Let us begin with the starting design, a nanobody of 126 residues, and its target, an acyl carrier protein from Bacteroidota.

Target sequence: MDNKKLKETIISVVEDFFEDELEIEFDKSVTDCKLFGGDGPLDSMSLVTLLVNLEEVIEDEFNISLVLANEKAMSRRTSPFSRLNYLIDFILEEIQNSNEK

Starting nanobody: QVQLVESGGGLVQAGGSLRLSCAASGRTSSIHIVGWFRQAQGKEREFVATIILSDGSRYYTNSVKGRFTISRDDATNTVYLQMNSLKPEDTAIYYCAADTRGSTPPSIKEQAYNYWGQGTQVTVSS

Computed backbone of the complex, before any changes:
Amino acid sequence: MDNKKLKETIISVVEDFFEDELEIEFDKSVTDCKLFGGDGPLDSMSLVTLLVNLEEVIEDEFNISLVLANEKAMSRRTSPFSRLNYLIDFILEEIQNSNEK
Amino acid sequence: QVQLVESGGGLVQAGGSLRLSCAASGRTSSIHIVGWFRQAQGKEREFVATIILSDGSRYYTNSVKGRFTISRDDATNTVYLQMNSLKPEDTAIYYCAADTRGSTPPSIKEQAYNYWGQGTQVTVSS
Repeated sequence: MDNKKLKETIISVVEDFFEDELEIEFDKSVTDCKLFGGDGPLDSMSLVTLLVNLEEVIEDEFNISLVLANEKAMSRRTSPFSRLNYLIDFILEEIQNSNEK
Repeated sequence: QVQLVESGGGLVQAGGSLRLSCAASGRTSSIHIVGWFRQAQGKEREFVATIILSDGSRYYTNSVKGRFTISRDDATNTVYLQMNSLKPEDTAIYYCAADTRGSTPPSIKEQAYNYWGQGTQVTVSS
């Protein structure tokens, strides 16, 4: 598993989503950005759309099936979707958990 | 209470630069985000840029990509919009806005902001 390529893919999907769906750009000099909640630019509808896009791209490029938009993740008190770095860590954790059987 | 005062607007040739300032006074420690919006003649007011003060995250509307930079000076409670490579399409009244509530609406929407300046005119001649 190439974690560097996975991180680059996640960042690219988020960048494309901001540009295509929100018509905005985040500052490339800051790698960690707010996504959902608090002062972030996403509402709940745009968050779900982003998560579905991520699921699809990760399956296509890495042949890994994930369900990121689920009730357990959405009900956490500390949201993994609040920041880009938290989202990346959450995805890595989910991949690791699916391999531990 | 928060008061916002914009300055730095004016007339400039296409390709030129301006720096807008937004000076905040009052209960400035309660400010969570600061944004710039603009309104051209006969158009709706539109989002330009925002900065989230807790971590410095910055967002820009696509039409100013690579040309505008939002920044802040913590010592003076002032937020700046550096505008480079100005085009006639950038002609508008520019408004500084701030939020003190931790708003539910996304930070790129006007509804996320509860304090507004009176605006400063920017005119870019061709």

Every structure here was predicted, and every effect came from comparing computed interfaces, with nothing measured. Residues are numbered sequentially along each chain, without an antibody numbering scheme, and mutations always belong to the nanobody.

The nanobody sat mostly against target loops. Along one stretch, its framework residues Y60 and N62 made backbone hydrogen bonds with target E25 and E23, while its F47 and I108 rested against target I24. Along another, its CDR3 residues P106 and S107 met the target from D39 to D43. CDR2 reached target K34 and formed salt bridges with target D27 and R83. This design was the first incumbent, the best so far, on which each candidate was built until another displaced it.

## Candidate 1: S54R+D55N+S107R

In CDR2, S54 hydrogen-bonded to target K34 and D55 paired with target R83. In CDR3, S107 hydrogen-bonded to the backbone of target D39 and G40. Replacing all three was predicted to be severely damaging, and the complex could no longer be modelled reliably. Adding positive charge might seem sensible against an acidic protein, but the CDR2 partners here were basic. The blame could not be assigned to any one mutation.

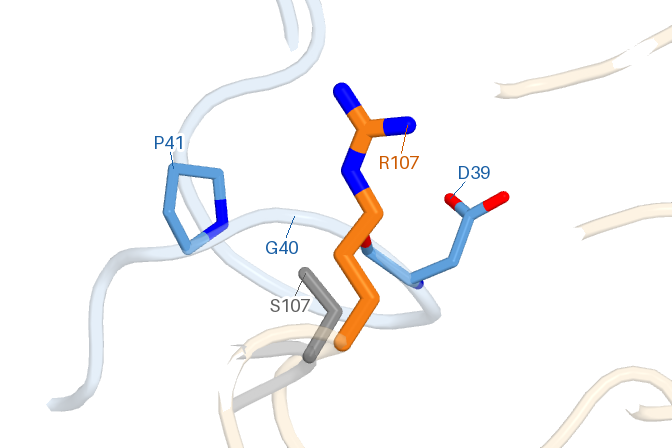
S107R beside target D39, G40 and P41, with the old side chain gray, the new one orange and target residues blue. These views use one predicted model apiece and draw its polar contacts as dashes; the discussion ignores those that don't recur across predictions.

## Candidate 2: S57M

S57, in CDR2, only grazed target D32, C33 and K34. Methionine there was expected to enhance affinity, and this candidate became the incumbent. The longer side chain lay against target F26, D27, V30 and C33, probably covering a partly hydrophobic patch beyond serine's reach. Elsewhere, the nanobody's H32 gained a hydrogen bond to target D39, and its S54 lost the one to target K34.

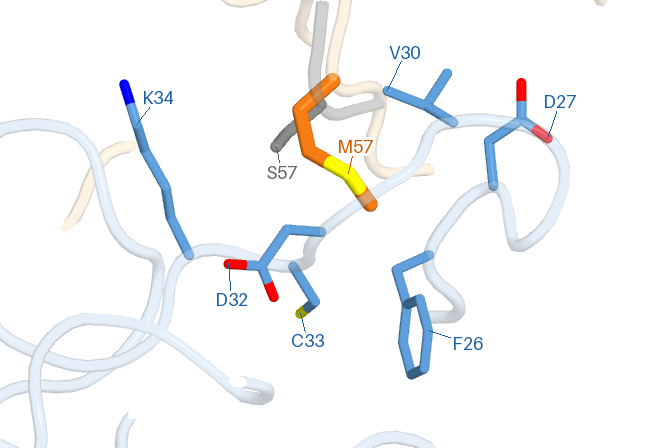
S57M with target F26, D27, V30, D32, C33 and K34.

## Candidate 3: P106F

P106, in CDR3, nestled against target P41, L42 and D43. The prediction for phenylalanine was heavily damaging, with no trustworthy placement of the nanobody. The aromatic ring may have been too large, or the loop may have needed proline's constrained backbone.

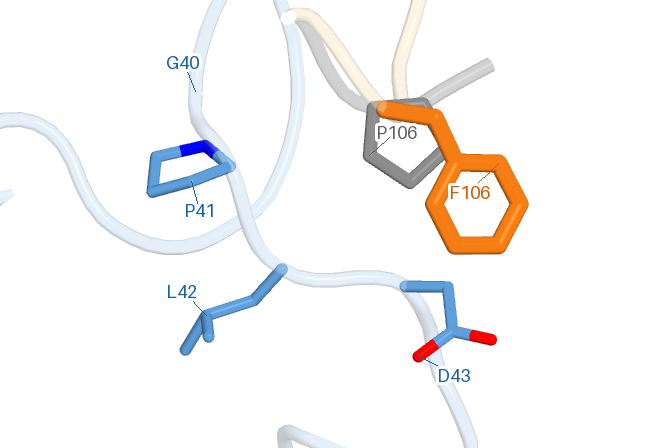
P106F with target G40, P41, L42 and D43.

## Candidate 4: I33R

I33, in CDR1, leaned against target D39. Arginine was predicted to be tolerated, with essentially no change, so the incumbent stayed. R33 formed a salt bridge with that aspartate, and the nanobody's S107 gained a hydrogen bond to the backbone of target G40, but its H32 let go of target D39. The gains and the loss may simply have cancelled.

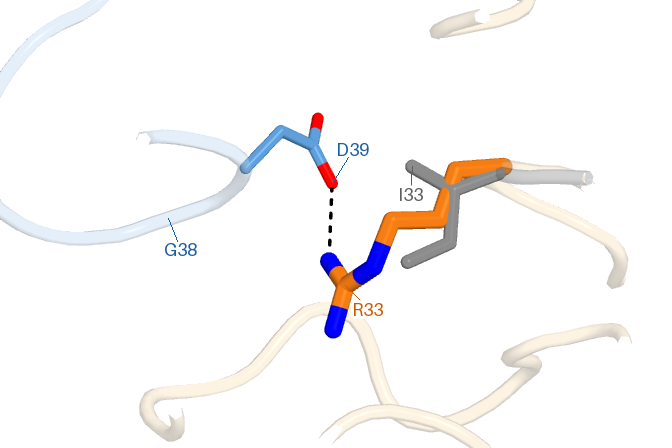
I33R next to target G38 and D39.

## Candidate 5: H32K+Y59P+S107D

These mutations spanned all three CDRs. H32 hydrogen-bonded to target D39, and S107 to the backbone of target D39 and G40. Y59 touched target F18, F26, C33 and P41 and bonded to the backbone of target K34. The combination was expected to reduce affinity sharply, and no dependable complex emerged. Removing a well-connected tyrosine and placing an acid near target D39 were both plausible causes.

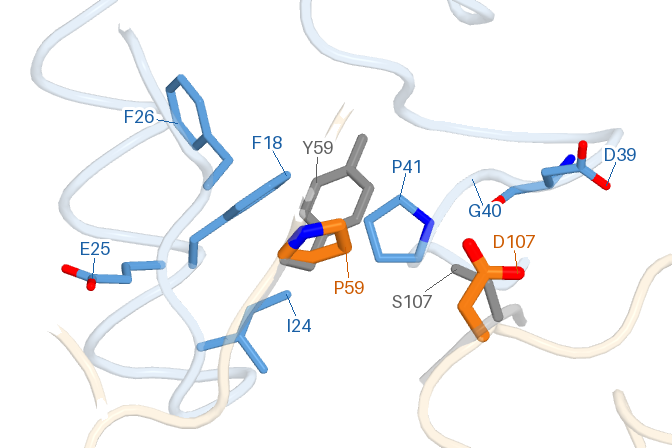
Y59P and S107D laid onto the earlier design's pose, with target F18, I24, E25, F26, D39, G40 and P41.

## Candidate 6: S107P

Here S107 alone was changed, the serine that hydrogen-bonded to the backbone of target D39 and G40. Proline was predicted to be advantageous, giving a new incumbent that carried M57 and P107. The ring settled against target D39, although the serine's hydrogen bonds were gone. The nanobody's D55 also lost target R83, and its M57 lost target F26 and D27. Consecutive prolines may have held CDR3 in a shape that suited the target loop well enough to outweigh those losses.

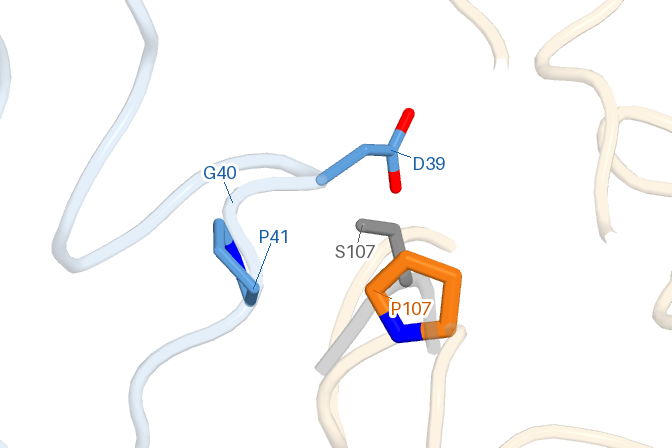
S107P with target D39, G40 and P41.

## Candidate 7: E110P

Further along CDR3, E110 had no consistent contact with the target. Proline here was expected to reduce affinity, and it was not kept. P110 made no contact either, but the nanobody's I108 came away from target P41. That suggested an indirect effect through the shape of the loop.

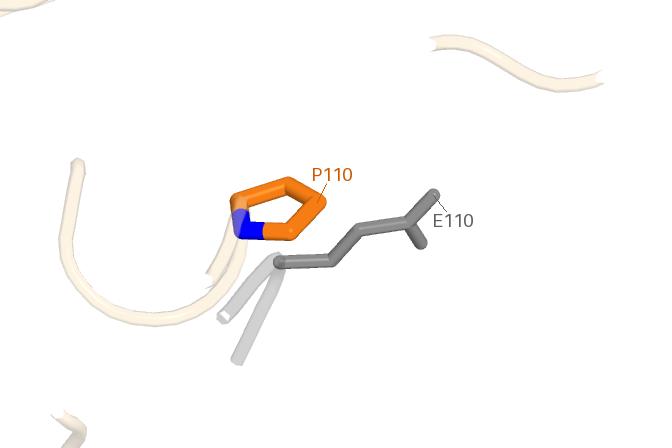
E110P, with no target residue close enough to be drawn.

## Candidate 8: I52V+M57Y+S103I

In CDR2, I52 touched target D39, while M57 by now had no lasting contact. In CDR3, S103 just brushed target G38 and D39. Together these mutations were expected to enhance affinity, and all three passed into the new incumbent.

V52 still touched target D39, and I103 made no regular contact. Y57 lay against target K34 and hydrogen-bonded to its backbone, a job suited to a ring bearing a hydroxyl. The nanobody's Y59 gained a hydrogen bond to the backbone of target D39, while its D55 came close to that residue's like charge. The nanobody also gave up contacts from H32 to target D39, Y60 to target E25 and I108 to target P41. This candidate alone could not show which mutation earned the gain.

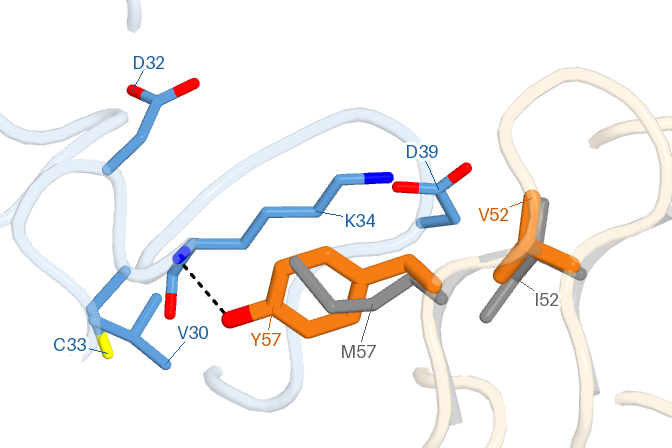
M57Y and I52V with target V30, D32, C33, K34 and D39.

## Candidate 9: S29F

S29, in CDR1, made no persistent contact with the target. Phenylalanine was predicted to be strongly damaging, and the incumbent stood. F29 did not engage the target either, and the only difference was an added contact between the nanobody's Y57 and target V30. The contacts did not explain this result.

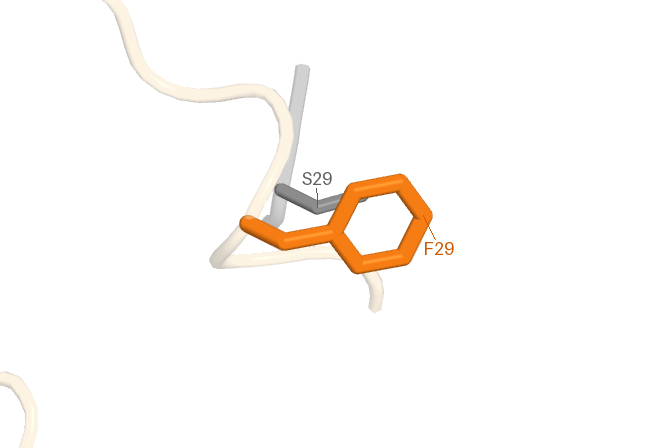
S29F, with no target residue near enough to appear.

## Candidate 10: P107L

P107 rested against target D39. With leucine in its place, a steep fall in affinity was expected, and the nanobody could not be placed with any certainty. Since both residues are nonpolar, proline's value probably lay in its compact ring and restricted backbone.

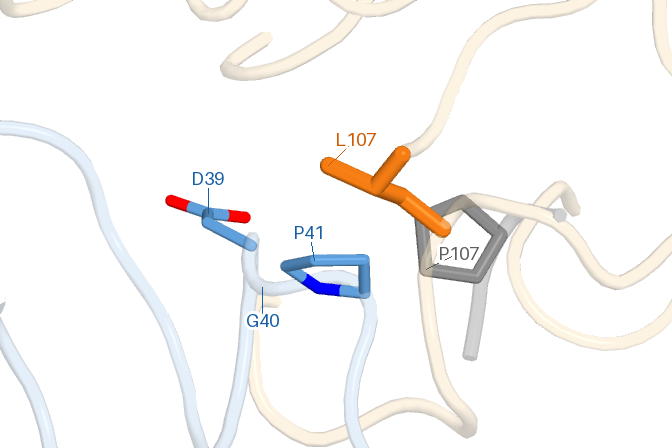
P107L beside target D39, G40 and P41.

## Candidate 11: S29F+I103S+Q111E

None of S29 in CDR1 or I103 and Q111 in CDR3 had a stable contact with the target. The trio was predicted to be tolerated, about level with the incumbent, which remained. The new residues also stayed clear of the target. S29F had been costly alone, so either its companions compensated or that earlier penalty was not robust. The contacts could not tell us which.

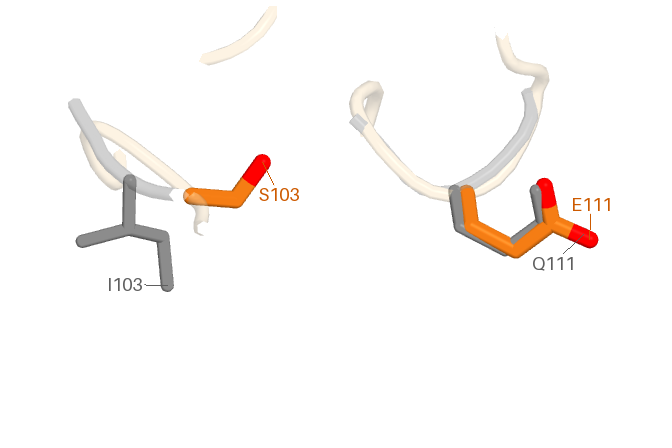
I103S and Q111E, with no target residue within drawing range.

## Candidate 12: D55Y+Y57D+P107K

D55 now formed a salt bridge with target K34 while sitting near target D39. Y57 also held target K34, and P107 touched target D39. Changing them together was predicted to be very damaging, leaving no credible binding arrangement. The new charges looked complementary on paper, but presumably could not replace the lost salt bridge, aromatic contact and proline ring.

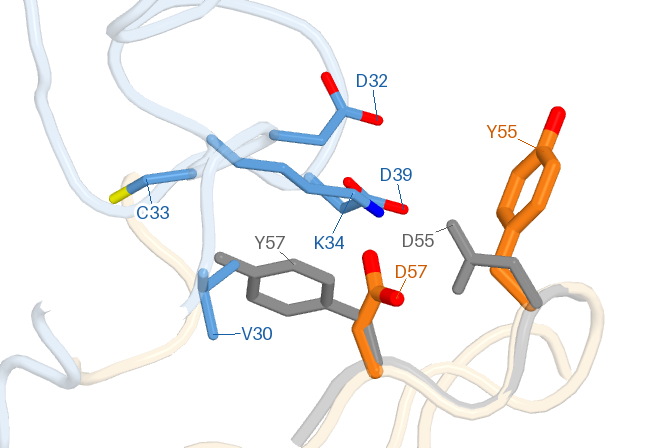
Y57D and D55Y laid onto the earlier design's pose, with target V30, D32, C33, K34 and D39.

## Candidate 13: Y59D

Y59 lay against target P41 and hydrogen-bonded to the backbone of target D39. Aspartate was expected to reduce affinity drastically, and the modelled complex became unreliable. This single mutation showed that the position mattered in its own right. A short acid probably could not make either contact, and it brought negative charge toward an acidic surface.

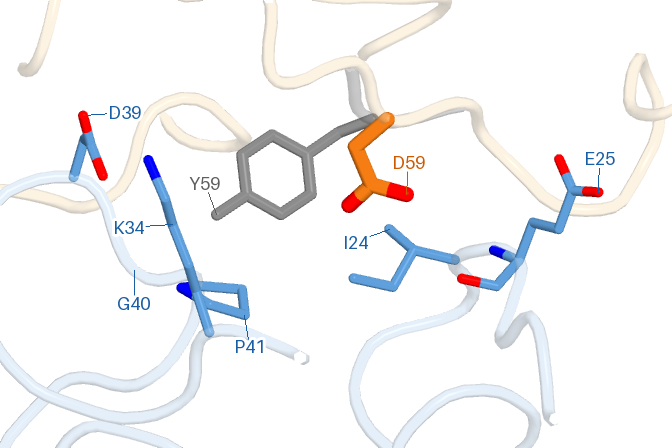
Y59D laid onto the earlier design's pose, with target I24, E25, K34, D39, G40 and P41.

## Candidate 14: Y57W+P106Y+P107L

Y57 held target K34, while P106 and P107 met target D39 and P41 through D43. Larger residues at all three positions were predicted to be deeply damaging, with no convincing complex. P107L had done as much alone, and P106Y resembled P106F, so this told us little about tryptophan at 57.

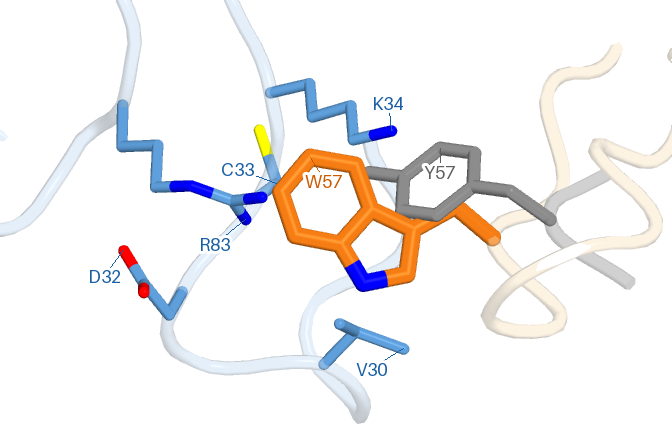
Y57W with target V30, D32, C33, K34 and R83.

## Candidate 15: V52I+R101D+P106S

V52 touched target D39, R101 in CDR3 had no settled contact, and P106 met target P41, L42 and D43. This set was expected to reduce affinity, so the incumbent held. I52 kept its contact and D101 made none. S106 touched target P41 and hydrogen-bonded to its backbone, but no longer reached target L42 or D43. That smaller footprint may have been the cost, even though the nanobody's H32 regained target D39, its P107 met target G40 and its D55 escaped the nearby like charge.

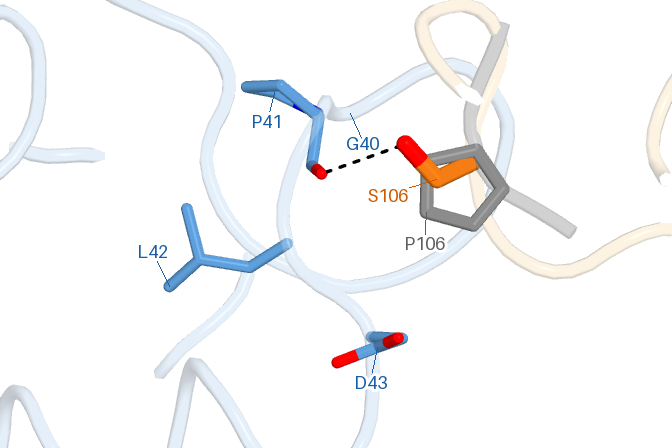
P106S with target G40, P41, L42 and D43.

## Candidate 16: Y57A

Y57 lay along target K34 and bonded to its backbone. Trimming it to alanine was predicted to be highly damaging. A57 had no sustained contact, and relief of the like-charge approach between the nanobody's D55 and target D39 did not compensate. Here was direct support for the tyrosine's contribution, probably through its reach to target K34.

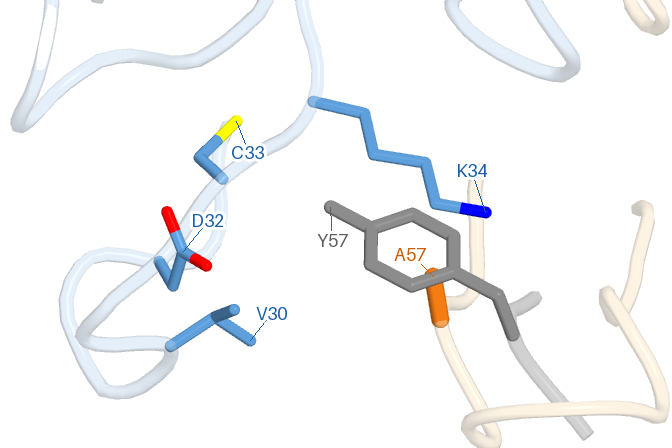
Y57A with target V30, D32, C33 and K34.

## Candidate 17: V52I+Y57S+P106G

V52 contacted target D39, Y57 held target K34, and P106 met target P41 through D43. A large loss of affinity was expected from this combination, and no well-defined complex was found. Shortening residue 57 and giving CDR3 a flexible glycine could each have contributed.

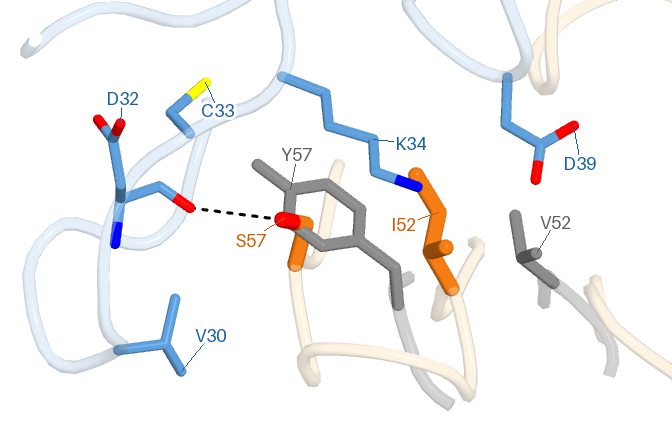
Y57S and V52I with target V30, D32, C33, K34 and D39.

## Candidate 18: I108V

I108, in CDR3, touched target L22 and I24. Valine was predicted to be damaging, and the incumbent stayed. V108 kept target I24 but lost target L22, suggesting that isoleucine's extra carbon was needed to span this hydrophobic patch.

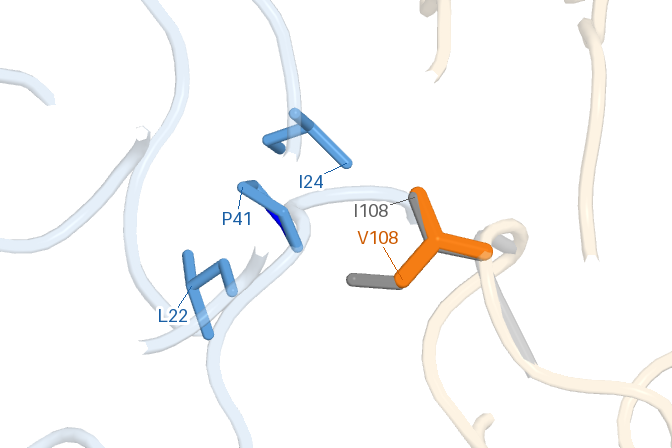
I108V with target L22, I24 and P41.

## What this target wants

The best design overall was candidate 8, which differed from the start by I52V+S57Y+S103I+S107P. Its predicted binding was far better than the starting design's, with moderate confidence in the modelled interface.

Final nanobody: QVQLVESGGGLVQAGGSLRLSCAASGRTSSIHIVGWFRQAQGKEREFVATIVLSDGYRYYTNSVKGRFTISRDDATNTVYLQMNSLKPEDTAIYYCAADTRGITPPPIKEQAYNYWGQGTQVTVSS

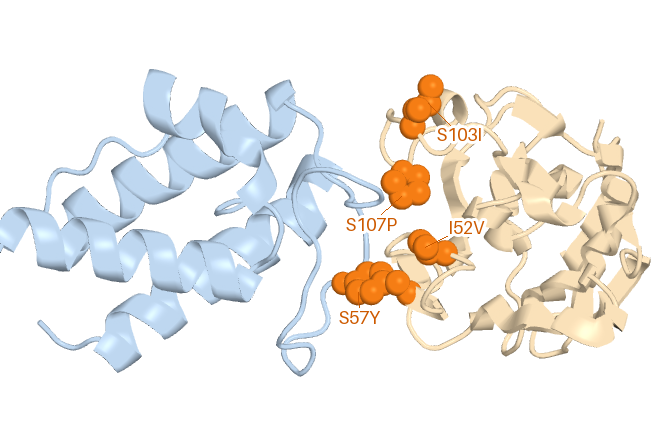
The whole final complex, with the target pale blue, the nanobody pale orange and the side chains that differ from the start as orange spheres.

In CDR2, the predictions favored tyrosine at 57, reaching target K34, and at 59, reaching target D39 and P41, each offering a ring and a hydrogen bond to the target backbone. In CDR3, they favored compact, rigid prolines at 106 and 107 against the target loop from D39 to D43, and at 108 a hydrophobic side chain long enough to touch both target L22 and I24.

The nanobody's framework supplied the other side of the interface, with F47, Y60, T61, N62 and K65 meeting target E19 and E23 through E25, although those positions were never varied. The separate contributions of its V52, D55 and I103 also remained unresolved.

The predictions argued against a very small residue at nanobody position 57, an acid at 59, bulkier replacements at 106 or 107, a shorter side chain at 108 and proline at 110. Although the target was acidic, no candidate with a new arginine or lysine came out ahead. What the predictions favored was a close fit to its loops, supported by hydrogen bonds to their backbone.